The target was large ribosomal subunit protein bL21.

Target sequence: MKKAVIVSGGHQFIVSEKETLKVDLVGDKKTLKFEPLMIIDGDNVKVGTPVVKDAVVEAKVIEESVKDDKVTSIRYKAKKRVNKKRGHRQQHSVIQITKIG

Starting antibody Fv, numbered sequentially along each chain: VH: QVQLVQSGAEVKKPGASVKVSCKASGYTLTNHNLHWVRQAPGQGLEWMGRIIPYDGDAKYAPRLQDRVTMTRDTSTSTVYMELSSLRSEDTAVYYCARLLRNLPQYWGQGTTVTVSS VL: DVVMTQSPLSLPVTLGQPASISCKSSQSLEFSKGYVFLNWFQQRPGQSPRRLIYEMTNRDSGVPDRFSGSGSGTDFTLKISRVEAEDVGVYYCMQDLYSPDTFGQGTRLEIK

Predicted starting complex, target first:
């Protein structure tokens, strides 16, 4: 099974084809392309310097924006305006990996 | 259990505005985007835009962006679509919908807007 | 905008016979190998639209297996292997690869 390391929103993810993940908002996009930092294909590992030049990771955007669930909301309401509840106000995009390689 | 219930039919004159509501139940409104799609009599479906109810951000089809406004009221779990400067070609059924690419979709029952000259 | 063109626009069919609806897009809808962003919708008289097929070939939950989709990156076909009375309505293809989402003009399926 082929895997890749990609960067989205300053965070690294190890991903496989068909995997669904939440990432920082990607804006009004329907599809994404990533230049992977690493490709893992069985015993073959390609490490980028910094990216693997002849590889791409493609994804489709399933939903532009979702918010974190109600647990985060409850804690945010318990205190002040100062943002001490990391992630409460953040929205994420939901993406699915369509291709690695 | 997810339902989108829209406001009733409207009859308007050219130049007026219409505001259609869509009340969500069976889920938390702010968790998912809502879209508006319309259908003129005897014609196809036209995507009008979408709203992100969490922060109110909206994106509109380029053909309509000068005349359409989408808003929400999270306290009533309701989104709104307002279309201004109505013309006879705006006569249509207007749908709100929770559209997802490979997950279940939910559609409102539709709201008929008639613009009579 | 991506133009979606359907044919025929009117399709009278004898009950129990197959039906076939064509859709062509002005641009390729293939994003990744095997991922084609073409959808088929059904709208029965007096009802809201219902998606039948997503990504060219995948039936939505609850859609009978007499419905099937096929095609290439620009030419698509919805087939109904044996038309039933409940299949009367208008069928739309729709692309969701490019913004804005765009629909075909519709094919009205009727029982003769």
């Amino acid at each position: 099974m082929k895997k890749a390391v990609i960067v989205s929103g300053g965070h690294q993810f190890i991903v496989s084809e068909k995997e669904t993940l939440k990432v920082d908002l990607v804006g009004d996009k329907k599809t994404l392309k990533f230049e992977p930092l690493m490709i893992i294909d069985g015993d073959n590992v390609k490490v980028g310097t910094p990216v693997v030049k002849d590889a791409v990771v493609e994804a489709k955007v399933i939903e532009e924006s979702v918010k974190d669930d109600k647990v985060t909301s409850i804690r945010y309401k318990a205190k002040k305006r100062v943002n001490k509840k990391r992630g409460h106000r953040q929205q994420h995009s939901v993406i699915q990996i369509t291709k690695i390689g | 259990q997810v339902q989108l219930v829209q406001s009733g039919a409207e009859v308007k004159k050219p130049g007026a505005s219409v505001k259609v509501s869509c009340k969500a139940s069976g889920y938390t409104l702010t968790n998912h985007n809502l879209h508006w799609v319309r259908q003129a009599p005897g014609q196809g479906l036209e995507w009008m835009g979408r709203i992100i109810p969490y922060d109110g951000d909206a994106k509109y089809a380029p053909r309509l962006q000068d005349r359409v406004t989408m808003t929400r009221d999270t306290s009533t779990s309701t989104v709104y679509m307002e279309l201004s400067s109505l013309r006879s070609e705006d006569t249509a059924v207007y749908y709100c919908a929770r559209l997802l690419r490979n997950l279940p979709q939910y559609w409102g029952q539709g709201t008929t807007v008639t613009v009579s000259s | 905008d991506v133009v979606m063109t359907q044919s025929p626009l009117s399709l009278p069919v004898t009950l129990g016979q197959p039906a076939s609806i064509s859709c062509k897009s002005s641009q390729s809808l293939e994003f990744s190998k095997g991922y084609v962003f073409l959808n088929w919708f059904q709208q029965r008289p007096g009802q809201s639209p219902r998606r039948l097929i997503y990504e060219m070939t995948n039936r939505d939950s609850g859609v009978p297996d007499r419905f099937s989709g096929s095609g290439s990156g620009t030419d698509f076909t919805l087939k109904i292997s044996r038309v039933e009375a409940e299949d009367v309505g208008v069928y739309y293809c729709m692309q969701d690869l490019y913004s804005p989402d765009t629909f075909g003009q519709g094919t009205r399926l009727e029982i003769k």

All structures and binding outcomes described here were computed, and none came from an assay.

## Step 1: light D101Q

Light Asp101, in CDR-L3, formed a salt bridge with target Lys30. When D101Q was introduced, the predicted complex was weaker than that of the starting design, which remained the running best. The glutamine could not be placed reliably. Its amide can hydrogen-bond but carries no charge, so the loss of attraction to the lysine was the likely cause.

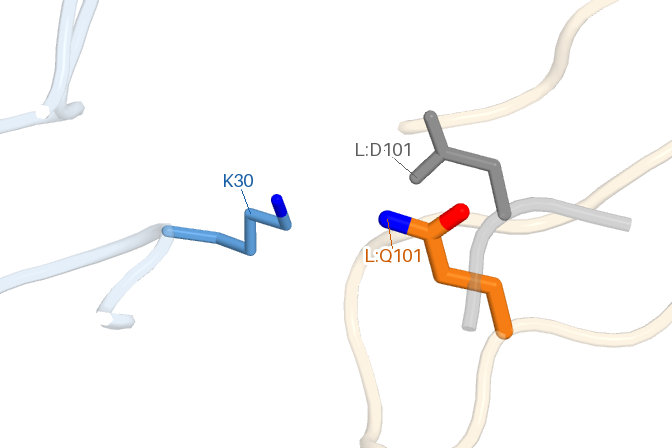
Light D101Q is shown with target Lys30, with the old side chain in gray, the new one in orange and the target in blue. These views use one predicted model apiece and draw its polar contacts as dashes; the text counts only contacts that most of the models share.

## Step 2: heavy K59L and light S99Q

Heavy Lys59, in CDR-H2, lay against target Asp28 and formed a salt bridge with it, while light Ser99, in CDR-L3, only grazed target Lys30. With K59L and S99Q in the binder, modelled binding weakened, and neither was kept. No dependable structure emerged. Leucine could not have preserved the salt bridge, but the effects of the two replacements were not separated.

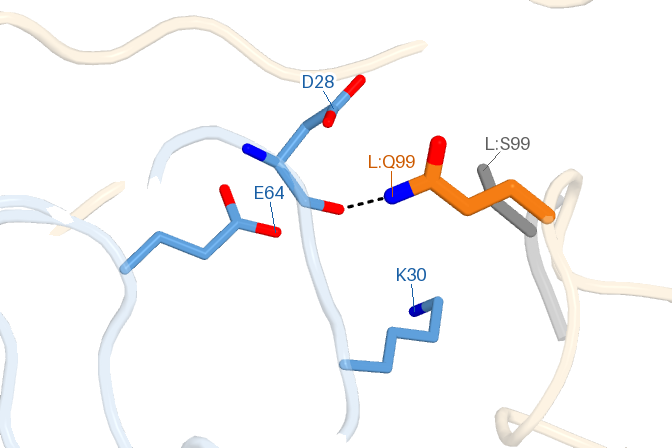
Light S99Q is shown with target Asp28, Lys30 and Glu64.

## Step 3: heavy D55Y and light E55Q

Heavy Asp55, in CDR-H2, made marginal contact with target Gln91. Light Glu55, in CDR-L2, rested against target Lys60 and paired with its charge. In the prediction, D55Y with E55Q appeared to hurt binding, leaving the running best unchanged. The positions of the new side chains were uncertain. Neutralizing the partner of target Lys60 was a plausible cost, although the bulky tyrosine may also have contributed.

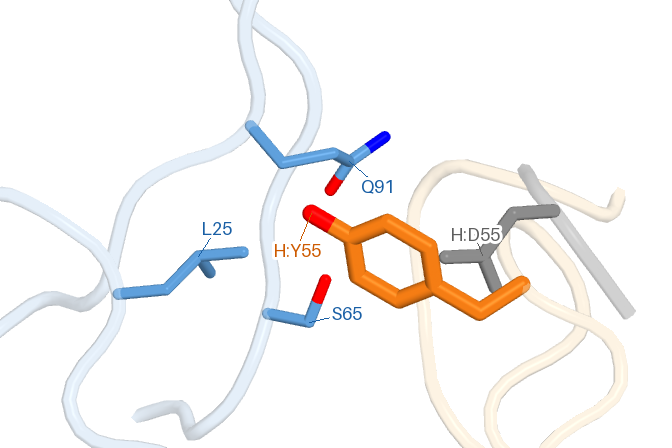
Heavy D55Y is shown with target Leu25, Ser65 and Gln91.

## Step 4: heavy N102W

Heavy Asn102, in CDR-H3, was hydrogen-bonded to Gln96 on a target strand. Bearing N102W, the binder was predicted to bind less strongly, and the replacement was dropped. The model gave no trustworthy contacts for the tryptophan. Its large, rigid ring may have fitted poorly where a small amide had met the target.

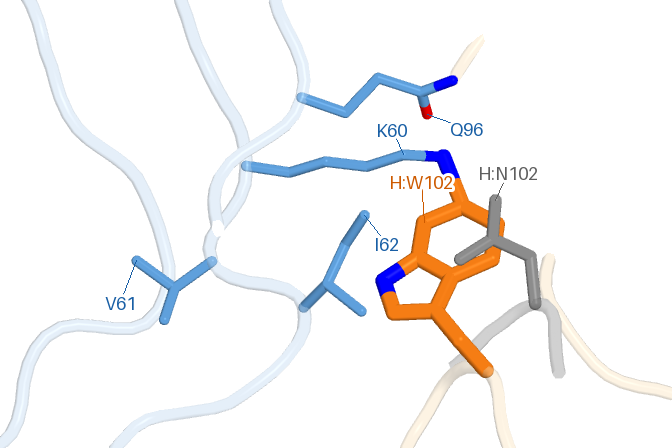
Heavy N102W is shown with target Lys60, Val61, Ile62 and Gln96.

## Step 5: light Y35N and light S99L

Light Tyr35, in CDR-L1, leaned on target Thr98, and light Ser99 sat just within reach of target Lys30. The variant with Y35N and S99L was set against the running best, and its computed binding was inferior, so the starting design stood. Neither new residue had a well-defined placement. Asparagine would offer the threonine much less surface than an aromatic ring, but a penalty from the leucine could not be excluded.

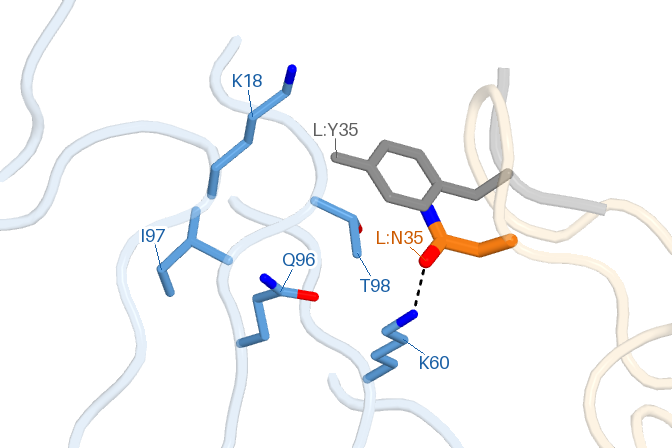
Light Y35N is shown with target Lys18, Lys60, Gln96, Ile97 and Thr98.

## Step 6: heavy N102V and light S99R

This step altered heavy Asn102, the hydrogen-bond partner of target Gln96, and light Ser99, which scarcely met target Lys30. When N102V and S99R were introduced, the predicted complex was tighter, and the variant became the running best.

Heavy Val102 gave up the hydrogen bond and settled against target Ile62. Light Arg99 formed a salt bridge with target Asp28 and lay along target Lys30, despite their shared positive charge. Elsewhere, light Phe37 gained contact with target Thr31, and heavy Lys59 lost its salt bridge to target Asp28. The improvement could have come from the nonpolar contact of the compact valine, the reach of the arginine to an acidic loop residue, or both.

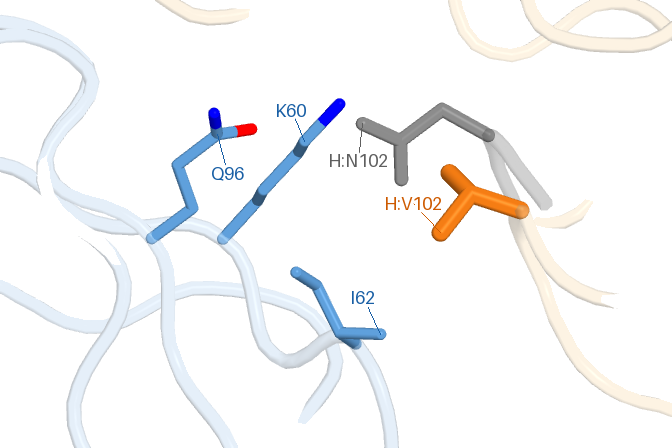
Heavy N102V is shown with target Lys60, Ile62 and Gln96.

## Step 7: heavy N33D and light D101W

Heavy Asn33, in CDR-H1, was hydrogen-bonded to target Glu64, and light Asp101 was paired with target Lys30. Once N33D and D101W were in place, modelled binding weakened sharply, and both were discarded. The bound arrangement was uncertain, but chemistry suggested a cost on each side. Heavy Asp33 would face a glutamate of the same charge, and light Trp101 would put a bulky, neutral ring in place of the lysine's acidic partner.

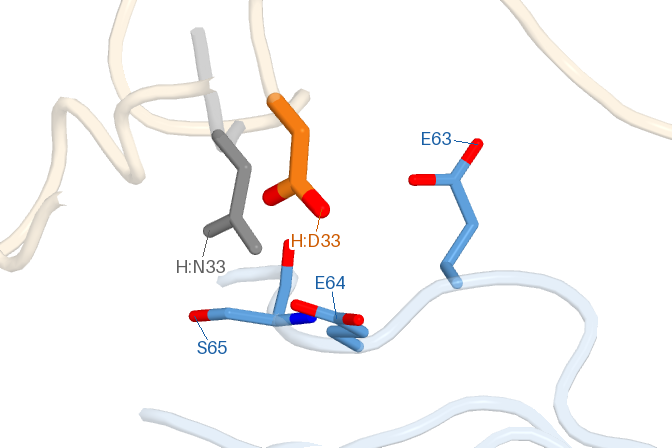
Heavy N33D is shown with target Glu63, Glu64 and Ser65.

## Step 8: light E55W and light D101S

Light Glu55 and light Asp101 formed salt bridges with target Lys60 and Lys30, respectively. Bearing E55W and D101S, the binder was expected to bind far less strongly, and the running best was retained. The new contacts could not be assigned with confidence. Removing the acidic partners of both lysines probably mattered, and the size of the tryptophan may have added to the loss.

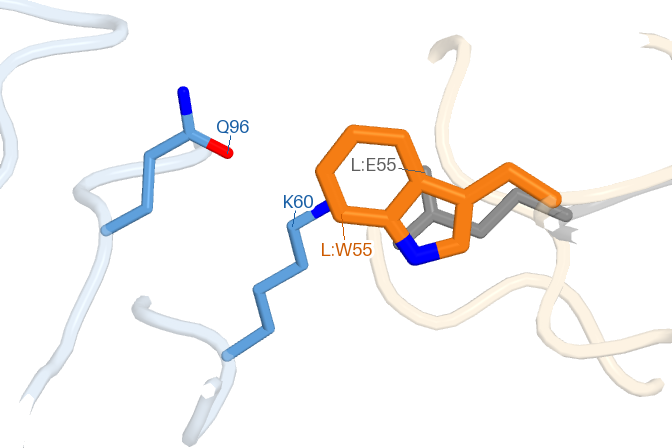
Light E55W is shown with target Lys60 and Gln96, with the variant laid onto the earlier design's pose.

## Step 9: heavy L103R

Heavy Leu103, in CDR-H3, only brushed target Glu63. Set against the running best, the L103R variant was far inferior in predicted binding and was not carried forward. No reliable placement was obtained, and the leucine's slight contact did not explain so large a loss. An arginine near a glutamate might have seemed favorable, but the leucine may have supported the shape of its own loop in a way that a charged side chain could not.

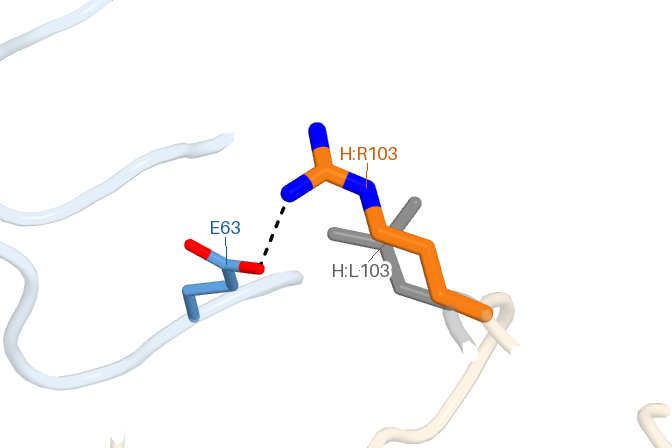
Heavy L103R is shown with target Glu63.

## Step 10: heavy V102E

Heavy Val102, present since step 6, rested on target Ile62. When V102E was introduced, the computed complex was tighter, and this variant became the running best.

The glutamate still touched target Ile62 and added a salt bridge with target Lys60, while heavy Tyr54 gained a hydrogen bond to the backbone of target Arg89. Glutamate probably suited this site because its methylene groups could lie against the isoleucine while its carboxylate reached the lysine. Asparagine, tryptophan and valine all lacked that charge.

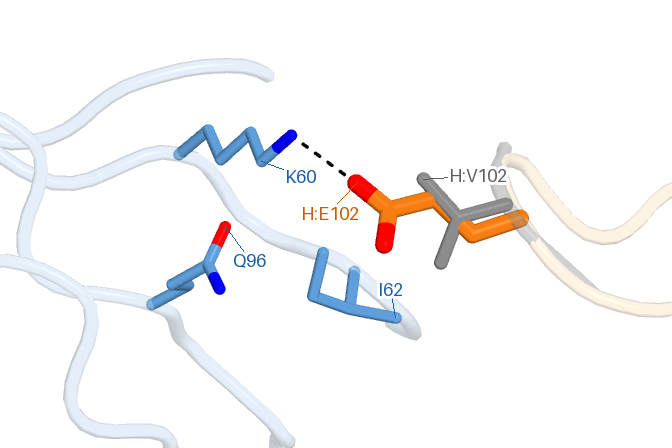
Heavy V102E is shown with target Lys60, Ile62 and Gln96.

## Step 11: heavy I52R

Heavy Ile52, in CDR-H2, sat against Ser65 in a target loop. With I52R in the binder, predicted binding improved, and the replacement joined the running best.

The arginine kept the contact with target Ser65 and formed a salt bridge with target Glu64. Nearby, heavy Arg50 gained close contact and a salt bridge with target Asp28, and the backbone of heavy Thr30 hydrogen-bonded to target Gln91. In exchange, heavy His32 no longer packed against target Glu63, and heavy Tyr54 lost both its contact with target Lys67 and its bond to the target Arg89 backbone. Added positive charge beside an acidic part of the target likely outweighed these losses.

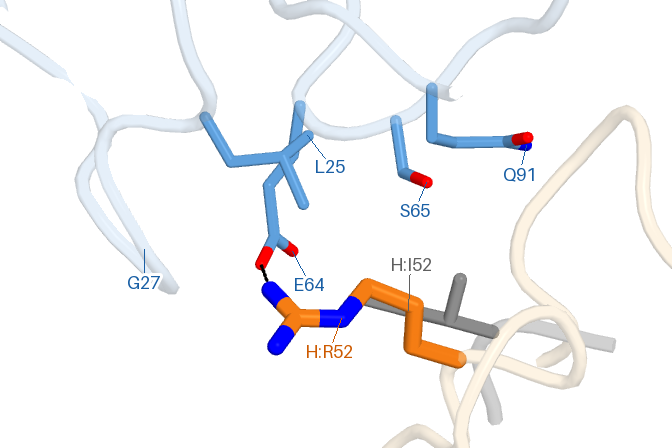
Heavy I52R is shown with target Leu25, Gly27, Glu64, Ser65 and Gln91.

## Step 12: heavy N31D and light R99S

Heavy Asn31, in CDR-H1, skimmed target Glu63, Ser65, Val66, Lys67 and Gln91. Light Arg99 bridged to target Asp28 and lay along target Lys30. By computation, N31D with R99S seemed to hurt binding, and the pair was set aside.

Heavy Asp31 met target Lys67 and formed a salt bridge with target Arg89, but also approached the like charge of target Asp69. Light Ser99 held no lasting contact with the target, and the backbone of light Asp96 lost its hydrogen bond to target Lys30. The new salt bridge apparently did not make up for the repulsion, the losses at CDR-L3, or their combination.

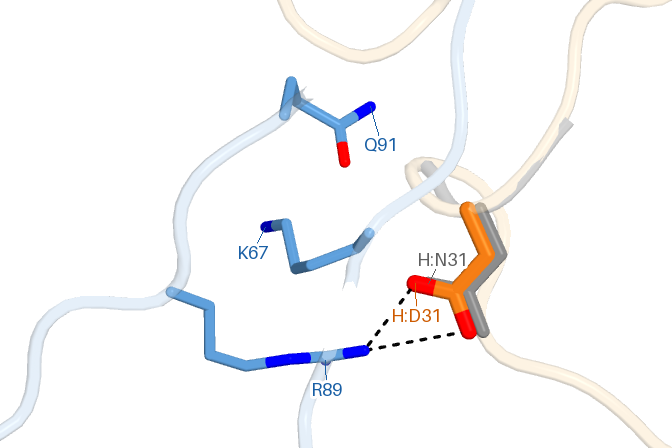
Heavy N31D is shown with target Lys67, Arg89 and Gln91.

## Step 13: heavy L103F and light R99L

Heavy Leu103 had only a glancing contact with target Glu63, whereas light Arg99 engaged target Asp28 and Lys30. Bearing L103F and R99L, the binder was predicted to bind much less strongly, so the running best stood.

Heavy Phe103 reached target Ile62. Light Leu99 touched target Asp28 and Lys30 without a salt bridge, and the backbone bond from light Asp96 to target Lys30 was again lost. A nonpolar side chain was probably a poor match for that charged loop. As step 9 suggested, however, replacing heavy Leu103 could also have been costly in itself.

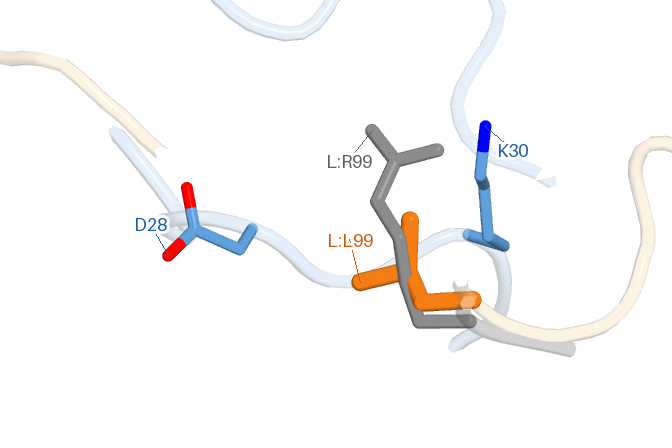
Light R99L is shown with target Asp28 and Lys30.

## Step 14: heavy R52S

Heavy Arg52 paired with target Glu64 and lay against target Ser65. The R52S variant was compared with the running best, and its modelled binding was far inferior, so the arginine stayed. Serine made a hydrogen bond to target Gln91 but kept neither earlier contact. Together with step 11, this suggested that the site rewarded both reach and positive charge: isoleucine supplied packing alone, and the short serine supplied neither packing nor a salt bridge.

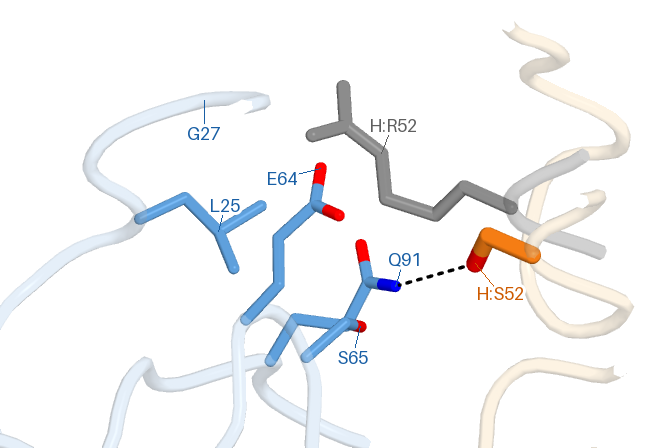
Heavy R52S is shown with target Leu25, Gly27, Glu64, Ser65 and Gln91.

## Step 15: light D101S

Light Asp101 still formed its salt bridge with target Lys30. When D101S was introduced alone, the predicted complex was weaker, and the aspartate was retained.

The serine hydrogen-bonded to target Lys30. Light Asp96 exchanged its backbone bond to that lysine for packing and a salt bridge, and light Arg99 no longer lay against it. This rearrangement apparently compensated only in part. As with glutamine in step 1, a neutral polar group seemed an inadequate substitute for the charge at this position.

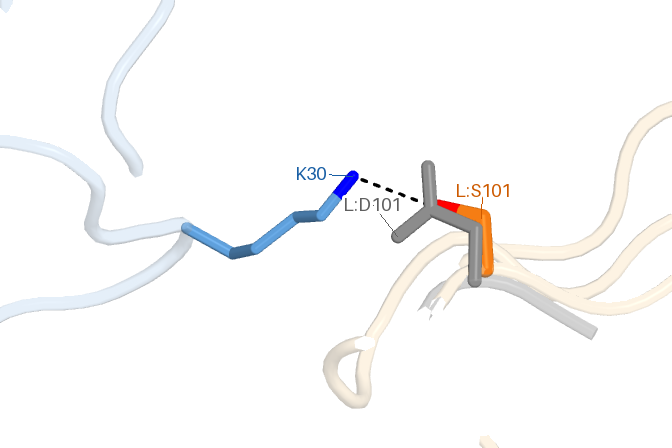
Light D101S is shown with target Lys30.

## The final design and what the predictions favored

The best design overall was the one from step 11. It differed from the start by heavy I52R, heavy N102E (by way of valine) and light S99R, and its predicted binding was far better.

Final sequence: VH: QVQLVQSGAEVKKPGASVKVSCKASGYTLTNHNLHWVRQAPGQGLEWMGRIRPYDGDAKYAPRLQDRVTMTRDTSTSTVYMELSSLRSEDTAVYYCARLLRELPQYWGQGTTVTVSS VL: DVVMTQSPLSLPVTLGQPASISCKSSQSLEFSKGYVFLNWFQQRPGQSPRRLIYEMTNRDSGVPDRFSGSGSGTDFTLKISRVEAEDVGVYYCMQDLYRPDTFGQGTRLEIK

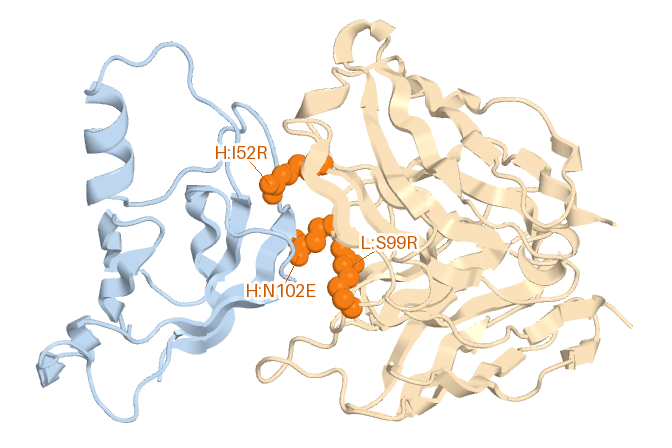
The whole final complex is shown with the target in pale blue, the binder in pale orange and the side chains that differ from the start as orange spheres.

The final interface was modelled with confidence, and the predictions chiefly favored side chains that complemented the target's charges. Target Lys60 was best met by acids at light Glu55 and heavy Glu102, and target Lys30 by light Asp101. The acidic loop residues called for long, basic side chains, with heavy Arg52 at target Glu64, light Arg99 at target Asp28 and heavy Arg50 reaching both. Single replacements supported the choices at heavy 52, heavy 102 and light 101, whereas light 55 and light 99 were changed only alongside other positions.

Aromatic and small polar residues filled out the interface. Light Phe31, Tyr35 and Phe37 covered the target strands around Thr31, Lys60 and Thr98, and heavy Tyr54 lay against target Leu25 and Gln91. Heavy His32 and Asn33 hydrogen-bonded to target Glu63 and Glu64, respectively, and light Ser32 to target Glu58 and Thr98. Most of these positions were never varied.

The predictions argued against neutralizing light Asp101, shortening heavy Arg52, placing tryptophan at heavy 102 or putting arginine in place of heavy Leu103, even though that leucine hardly met the target. Less directly, the paired replacements favored keeping an acid at light 55, arginine at light 99, an aromatic ring at light 35 and a neutral side chain at heavy 33.